# Design review: a minibinder against a MarR family regulator

The surface covered by the binder was a mostly helical patch, mixing nonpolar, polar and charged side chains, on a MarR family winged helix-turn-helix transcriptional regulator from Phenylobacterium sp.

Target sequence: MSDEPDPYEALGRAIGLAQRRWTALFNEQMAAMGQTNLRWMALSRISEAPEGINQRELARKLGADEPSLARIIAALEAQGLVQRRRAANDRRAKMLQITPAAEAIHQEGVRISRELRAHAFGDLPEADLAAALRVLTHASARLAPRS

Starting minibinder, 79 residues: MTLEEHRKKRGIDPDKKQNAGVLVGVLLHYARQNPDSGITADHLKRAVAAAKKENGDTGKDARVTYAEVERHLEKVLAQ

Predicted starting complex, target first:
């Protein structure tokens, strides 16, 4: 490792470490419920769309490729947490919706996420959080996949 | 609210095999809304593990019944 860190390299490493540690702690607390971070994220995004969300849009929101997301949706369906319904304005379109069985798992995941945010960021000034958000939002947009 | 009242409110059939992880989520949510129940995450982890072992499937997607988990939870709480 260089004695004088390149700030771009240091930031990239920090993003990776933070994400890995967040995911590990989240997965540990969700394991008894049969969930992983990605399954939870999919469930959470679907729950935010009370009228439903199609799979392509969900993949875009998660930054996931469609084949990988399809496997996650199948697992959530097998768990009874997600169902498909026809869109009101297009009977051929299938929309993803959570089931009543998903509410408890969703709420536990919200609680776990809130606790992790408080642990990781709770003692930081709002200005630092705002700056970090701007940086990560900029980078995520620049790194978005081209269709 | 009692555990039985909570189960009935959610419409859970106590004898139907279902995903063990889903049941843990339901019971954790109950425990947090009902702190006087004395139920902890560790109690639920142990109860579900025992129910899975009783069914011969300890996997992530193992299926158990609410009644099985509740029975083991009662044993764990009595310790």
């Amino acid at each position: 490792m260089s004695d004088e860190p390149d700030p771009y390299e240091a930031l990239g490493r920090a993003i990776g470490l933070a994400q890995r540690r967040w995911t590990a702690l989240f997965n540990e607390q969700m394991a008894a419920m049969g969930q992983t971070n990605l399954r939870w994220m999919a469930l959470s995004r679907i729950s935010e769309a009370p009228e439903g969300i199609n799979q392509r849009e969900l993949a875009r929101k998660l930054g996931a490729d469609e084949p990988s997301l399809a496997r996650i949706i199948a697992a959530l369906e097998a768990q009874g947490l997600v169902q498909r319904r026809r869109a009101a304005n297009d009977r051929r379109a299938k929309m993803l919706q959570i089931t009543p069985a998903a509410e408890a798992i969703h709420q536990e995941g919200v609680r776990i996420s809130r606790e992790l945010r408080a642990h990781a960021f709770g003692d930081l000034p709002e200005a630092d959080l705002a700056a970090a958000l701007r940086v990560l939002t900029h980078a995520s947009a620049r790194l978005a996949p081209r269709s | 609210m009692t555990l039985e009242e909570h189960r009935k409110k959610r419409g859970i059939d106590p004898d139907k095999k279902q995903n063990a992880g889903v049941l843990v989520g339901v019971l954790l949510h109950y425990a947090r809304q009902n702190p006087d129940s004395g139920i902890t995450a560790d109690h639920l982890k142990r109860a579900v593990a025992a129910a899975k072992k009783e069914n011969g499937d300890t996997g992530k997607d193992a299926r158990v019944t609410y009644a099985e988990v509740e029975r083991h939870l009662e044993k764990v709480l009595a310790q």

All structures and outcomes were computed rather than measured, with changes in binding reflecting how a model judged each predicted interface. Each trial mutated the best binder so far, called the baseline, and was compared with it.

## Trial 1: G21S

Following G21S, the target was predicted to be bound better than by the starting design, which the model could not place reliably. The new serine, in binder helix 2, rested against target M33. It may have added contact surface or steadied the helix relative to flexible glycine. G21S was carried forward.

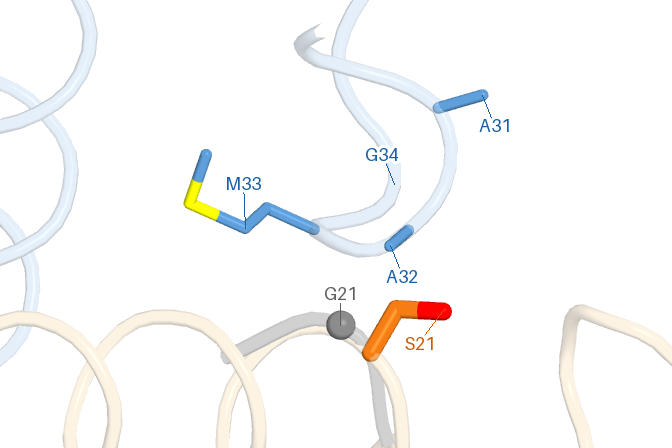
G21S near target A32, M33 and G34, with the old residue gray, the new one orange and the target's residues blue. Here and below, any dashes link polar atoms that lie close in one sampled model; the text goes by what most predictions agree on, which may be fewer bonds.

## Trial 2: K9R/N19L

The K9R/N19L variant, modelled with the target, seemed a far weaker binder and was dropped. In the baseline, K9 in helix 1 grazed target P100, and loop residue N19 grazed target Q79. The variant had no reliable placement, and neither mutation could be blamed separately.

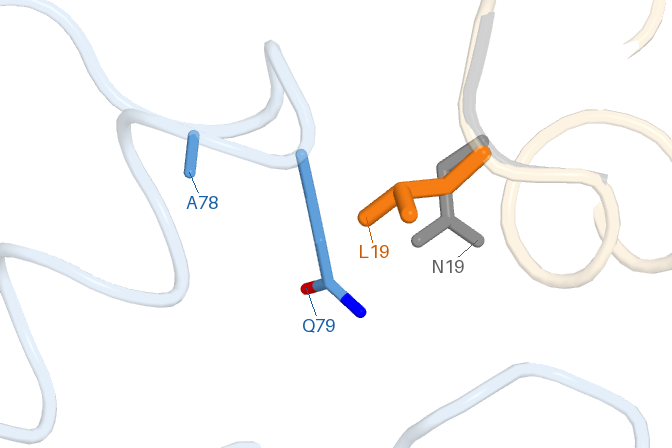
N19L, laid onto the baseline pose, near target A78 and Q79.

## Trial 3: K9F/V24Q

K9F/V24Q was flagged for a large predicted affinity loss and discarded. Binder K9 had brushed target P100, while V24 in helix 2 had sat against target A32; afterwards no dependable complex emerged. Polar glutamine may have suited that alanine poorly, but its effect was not isolated.

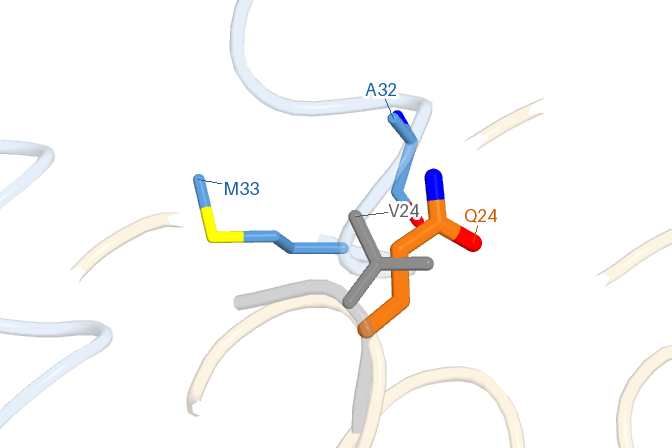
V24Q near target A32 and M33.

## Trial 4: R10W

Per the model, R10W probably lowered affinity, so the baseline stood. R10, in binder helix 1, had hydrogen-bonded to the backbone of target P100 and A101 and lain against A101 and A104. Tryptophan left the binding mode uncertain, perhaps because its bulky double ring fitted poorly.

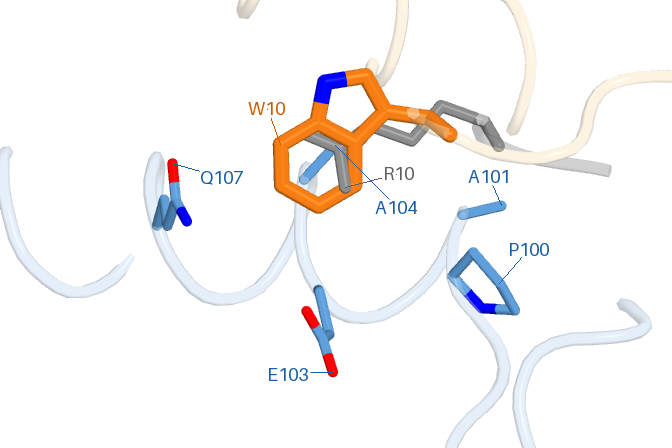
R10W near target P100, A101, E103 and A104.

## Trial 5: A67T/E70L

Following A67T/E70L, the target was expected to be bound better, and both mutations were kept. Neither position, in binder helix 4, touched the target consistently before or after. Elsewhere, binder N19 settled against target Q79, binder V26 met target A101, and binder H29 gained a hydrogen bond to target Q107. The benefit was presumably indirect and could not be assigned to either mutation.

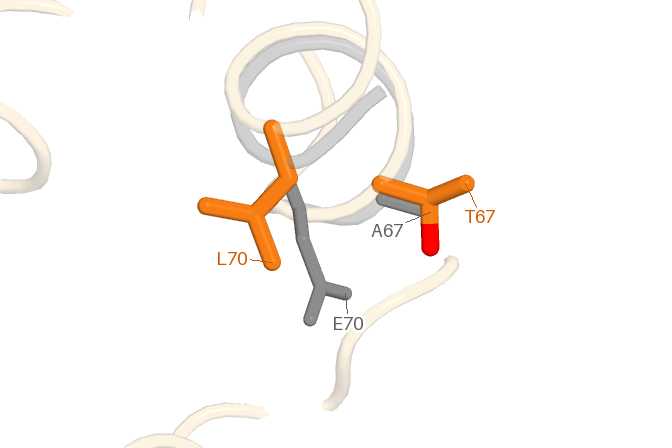
A67T/E70L, with no target residue close enough to draw.

## Trial 6: R32I

Modelled in complex, R32I appeared to bind far more weakly and was rejected. R32, in binder helix 2, had formed a salt bridge with target E108 and lain against target R111 despite their like charges. Short, uncharged isoleucine could not supply that bridge, a plausible reason why no convincing pose remained.

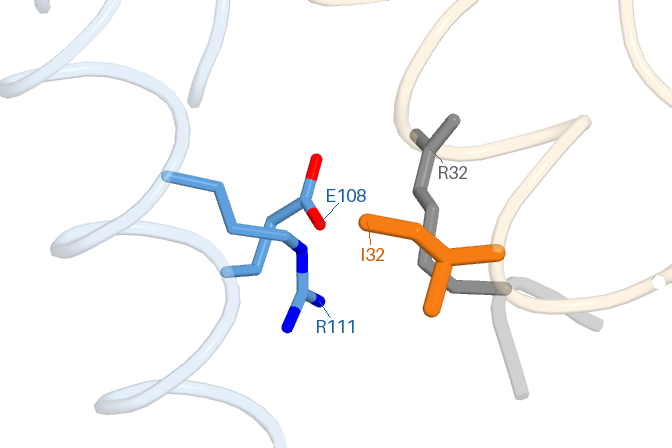
R32I near target E108 and R111.

## Trial 7: V26L/K45R

The prediction flagged V26L/K45R for a large affinity loss, and the pair was dropped. V26 in binder helix 2 had contacted target A101, whereas K45 in helix 3 had no lasting target contact. The variant could not be placed confidently. Leucine may have crowded the interface, although the two effects were not separated.

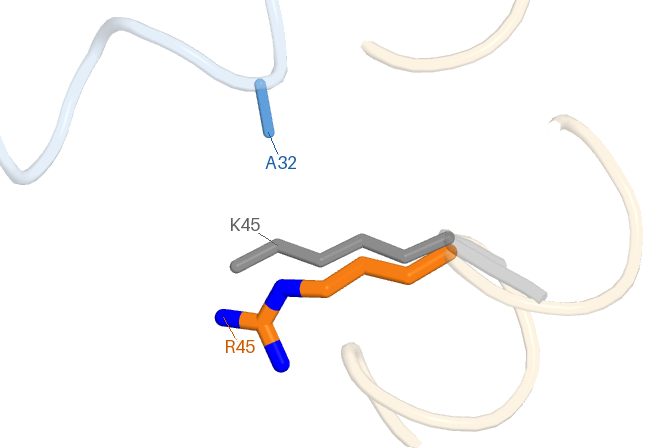
K45R, laid onto the baseline pose, with target A32.

## Trial 8: N19Y

According to the model, N19Y probably cut affinity sharply, so asparagine stayed. This binder loop residue had rested on target Q79, and with tyrosine the complex became uncertain. The loop may have lacked room for an aromatic ring.

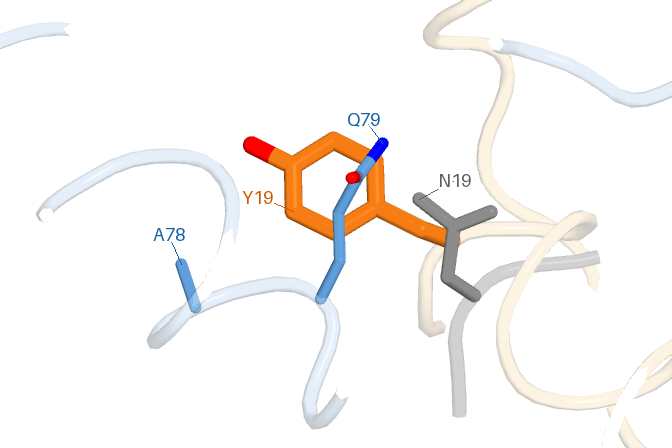
N19Y near target A78 and Q79.

## Trial 9: K9V

After K9V, predicted binding was far worse than for the baseline, which was retained. Binder K9 had only skimmed target P100, yet valine left no trustworthy pose. So slight a contact did not explain the loss.

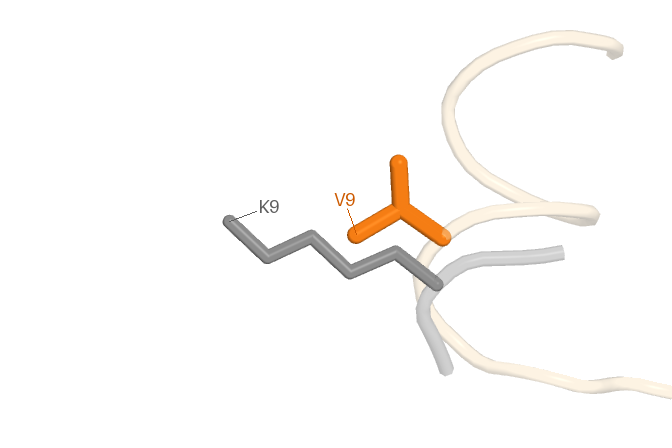
K9V, laid onto the baseline pose, with no target residue close enough to draw.

## Trial 10: R32E

The modelled R32E variant looked a far weaker binder, lacked a reliable placement and was discarded. Binder R32 had paired with target E108, so glutamate probably exchanged attraction for repulsion. The positive charge of nearby target R111 apparently did not compensate.

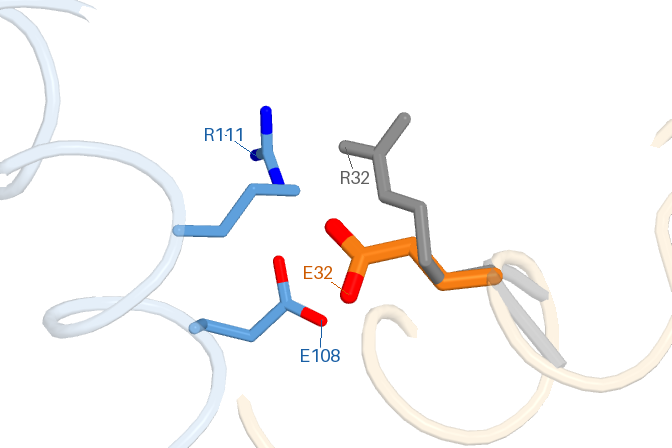
R32E, laid onto the baseline pose, near target E108 and R111.

## Trial 11: K9M

K9M drew a flag for a large computed affinity loss and was not kept. Binder K9's glancing contact with target P100 gave way to an unresolved binding mode. Methionine is long, flexible and comfortable in helices, so something more specific to lysine seemed to matter, though the contacts did not reveal what.

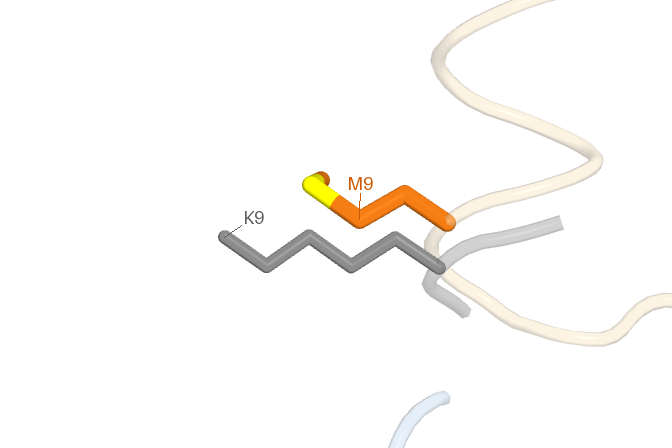
K9M, laid onto the baseline pose, with no target residue close enough to draw.

## Trial 12: S21A/H29Q

Per the model, S21A/H29Q probably lowered affinity greatly, and the baseline held. In binder helix 2, S21 had touched target M33, while H29 had lain against target A104 and Q107, hydrogen-bonding to the latter. The variant had no dependable pose. Losing the histidine ring may have mattered, but this trial could not separate the mutations.

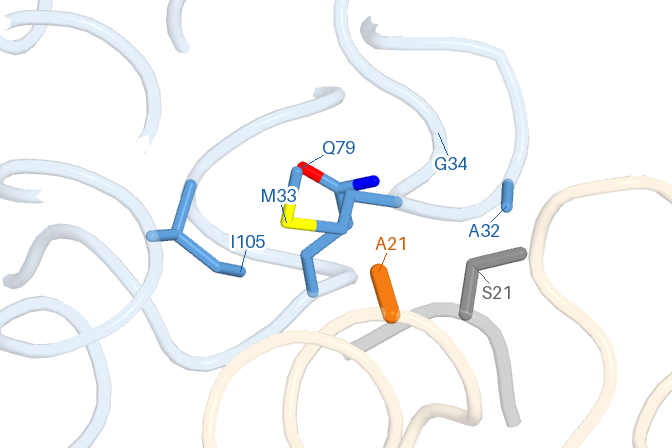
S21A with target A32, M33, G34, Q79 and I105.

## Trial 13: R10Y

Following R10Y, the target was predicted to be bound far better, and the variant became the baseline. Binder R10 had made a salt bridge with target E103 and a hydrogen bond to the backbone of target P100. Tyrosine gave up both, kept the backbone-to-backbone hydrogen bond with target A101, and packed against target P100, E103 and A104. Its single ring perhaps fitted this patch better than either flexible arginine or larger tryptophan.

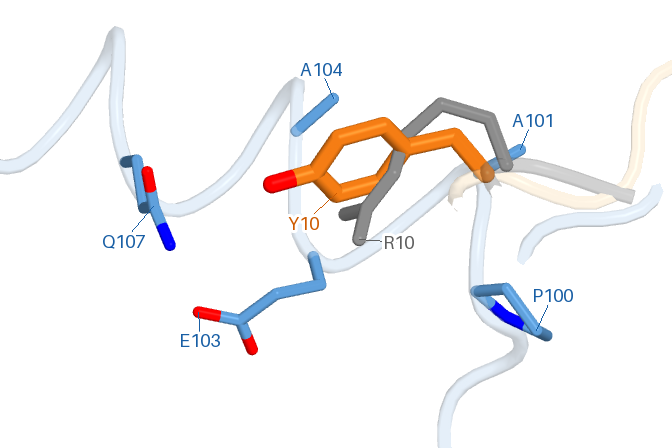
R10Y near target P100, A101, E103 and A104.

## Trial 14: N19L/R32A

Modelled with the target, N19L/R32A seemed a much weaker binder and was set aside. Binder N19 had contacted target Q79, and binder R32 had paired with target E108; the variant could not be positioned reliably. The result agreed with earlier losses at both positions without showing each mutation's share.

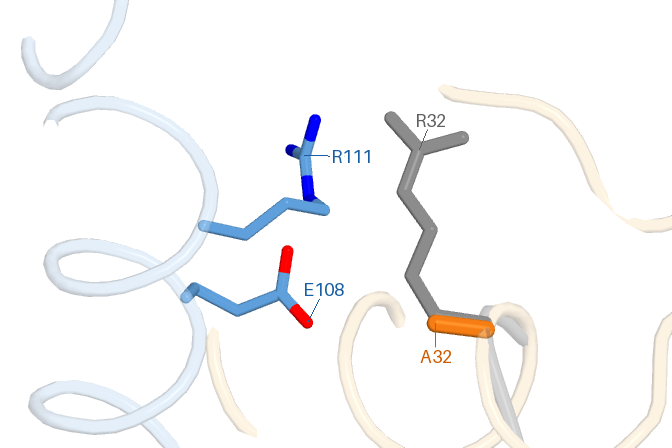
R32A, laid onto the baseline pose, near target E108 and R111.

## Trial 15: L28M

L28M was flagged as making little difference to predicted affinity, so leucine stayed. At this position in binder helix 2, both side chains lay against target M33. One nonpolar residue apparently stood in for another of similar size.

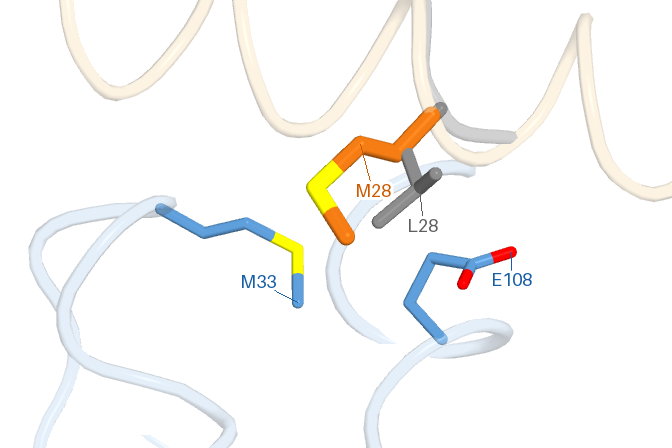
L28M near target M33 and E108.

## Trial 16: L28K

By the model's account, L28K probably reduced affinity steeply, and it was rejected. Like leucine, lysine contacted target M33, and binder R32 even gained packing against target E108. The contacts alone did not explain the loss, though holding a charge beside nonpolar methionine may have been costly.

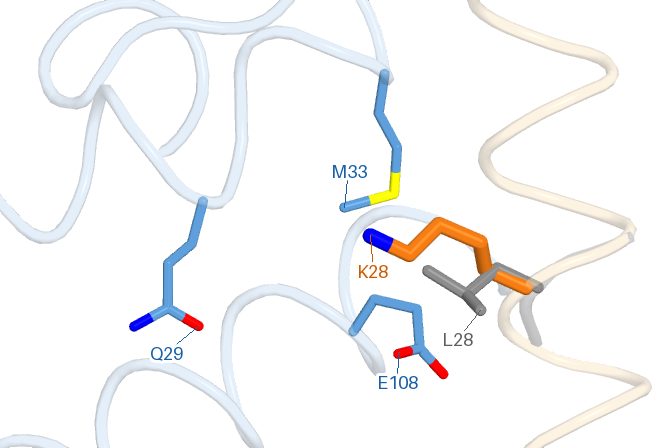
L28K near target Q29, M33 and E108.

## Trial 17: L28Q

With L28Q, the target was expected to be bound about as well as by the baseline, which stayed in place. Glutamine gave up leucine's contact with target M33 and only brushed target E108. That packing thus seemed dispensable, suggesting that lysine's penalty had come from its charge.

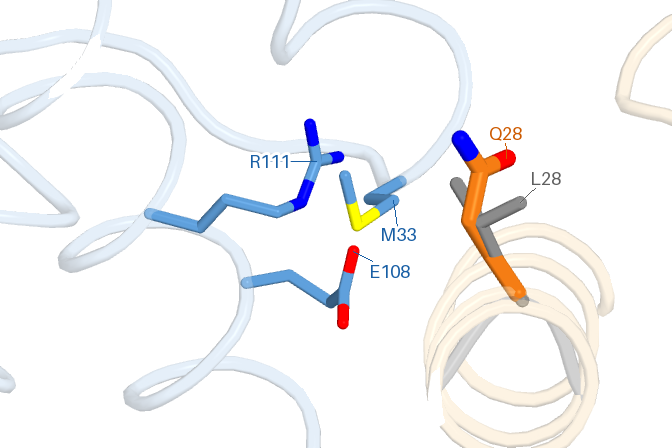
L28Q near target M33, E108 and R111.

## Trial 18: S21A

The S21A variant, modelled in complex, seemed about equal as a binder and was not adopted. Alanine rested on target M33 as serine had, so the hydroxyl appeared unnecessary. This pointed to H29Q as the likelier cause of the loss in trial 12, although that baseline had lacked Y10.

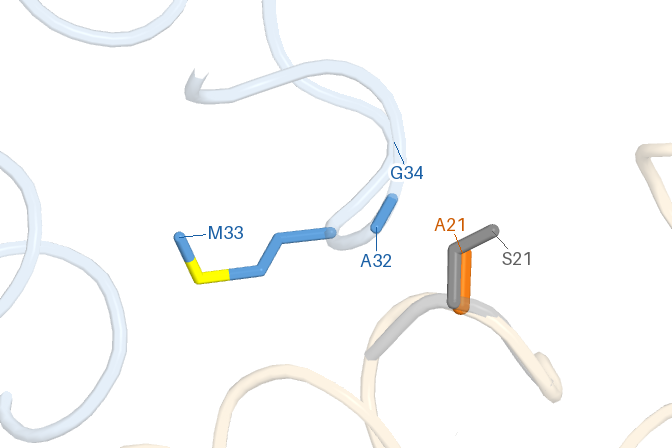
S21A near target A32, M33 and G34.

## The final design and what the target favored

The best design came from trial 13 and carried R10Y/G21S/A67T/E70L. It had a confidently modelled interface and was predicted to bind far better than the start.

Final sequence: MTLEEHRKKYGIDPDKKQNASVLVGVLLHYARQNPDSGITADHLKRAVAAAKKENGDTGKDARVTYTEVLRHLEKVLAQ

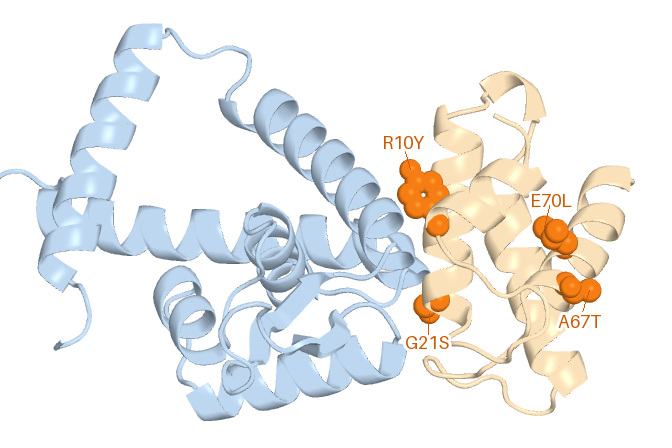
The whole final complex, with the target pale blue, the binder pale orange and the side chains changed by R10Y/G21S/A67T/E70L as orange spheres.

The predictions favored an interface carried mainly by binder helix 2, supported from helix 1 by tyrosine at position 10 against target P100, E103 and A104. Along helix 2, they preferred a small side chain, serine or alanine, at 21 against target M33, and arginine at 32 to pair with target E108. Histidine at 29, hydrogen-bonded to target Q107, probably mattered too. Binder V22, against target Q79, L81 and I105, was never varied, and binder V24 and V26 were changed only alongside other mutations, so the case for those valines was less certain.

The predictions also favored keeping binder N19 beside target Q79, retaining binder K9 despite its minimal contact, and carrying the T67/L70 pair away from the interface. Binder position 28 accepted uncharged leucine, methionine or glutamine. The binder residues they disfavored were valine or methionine at 9, tryptophan at 10, tyrosine at 19, glycine at 21, lysine at 28, and isoleucine or glutamate at 32.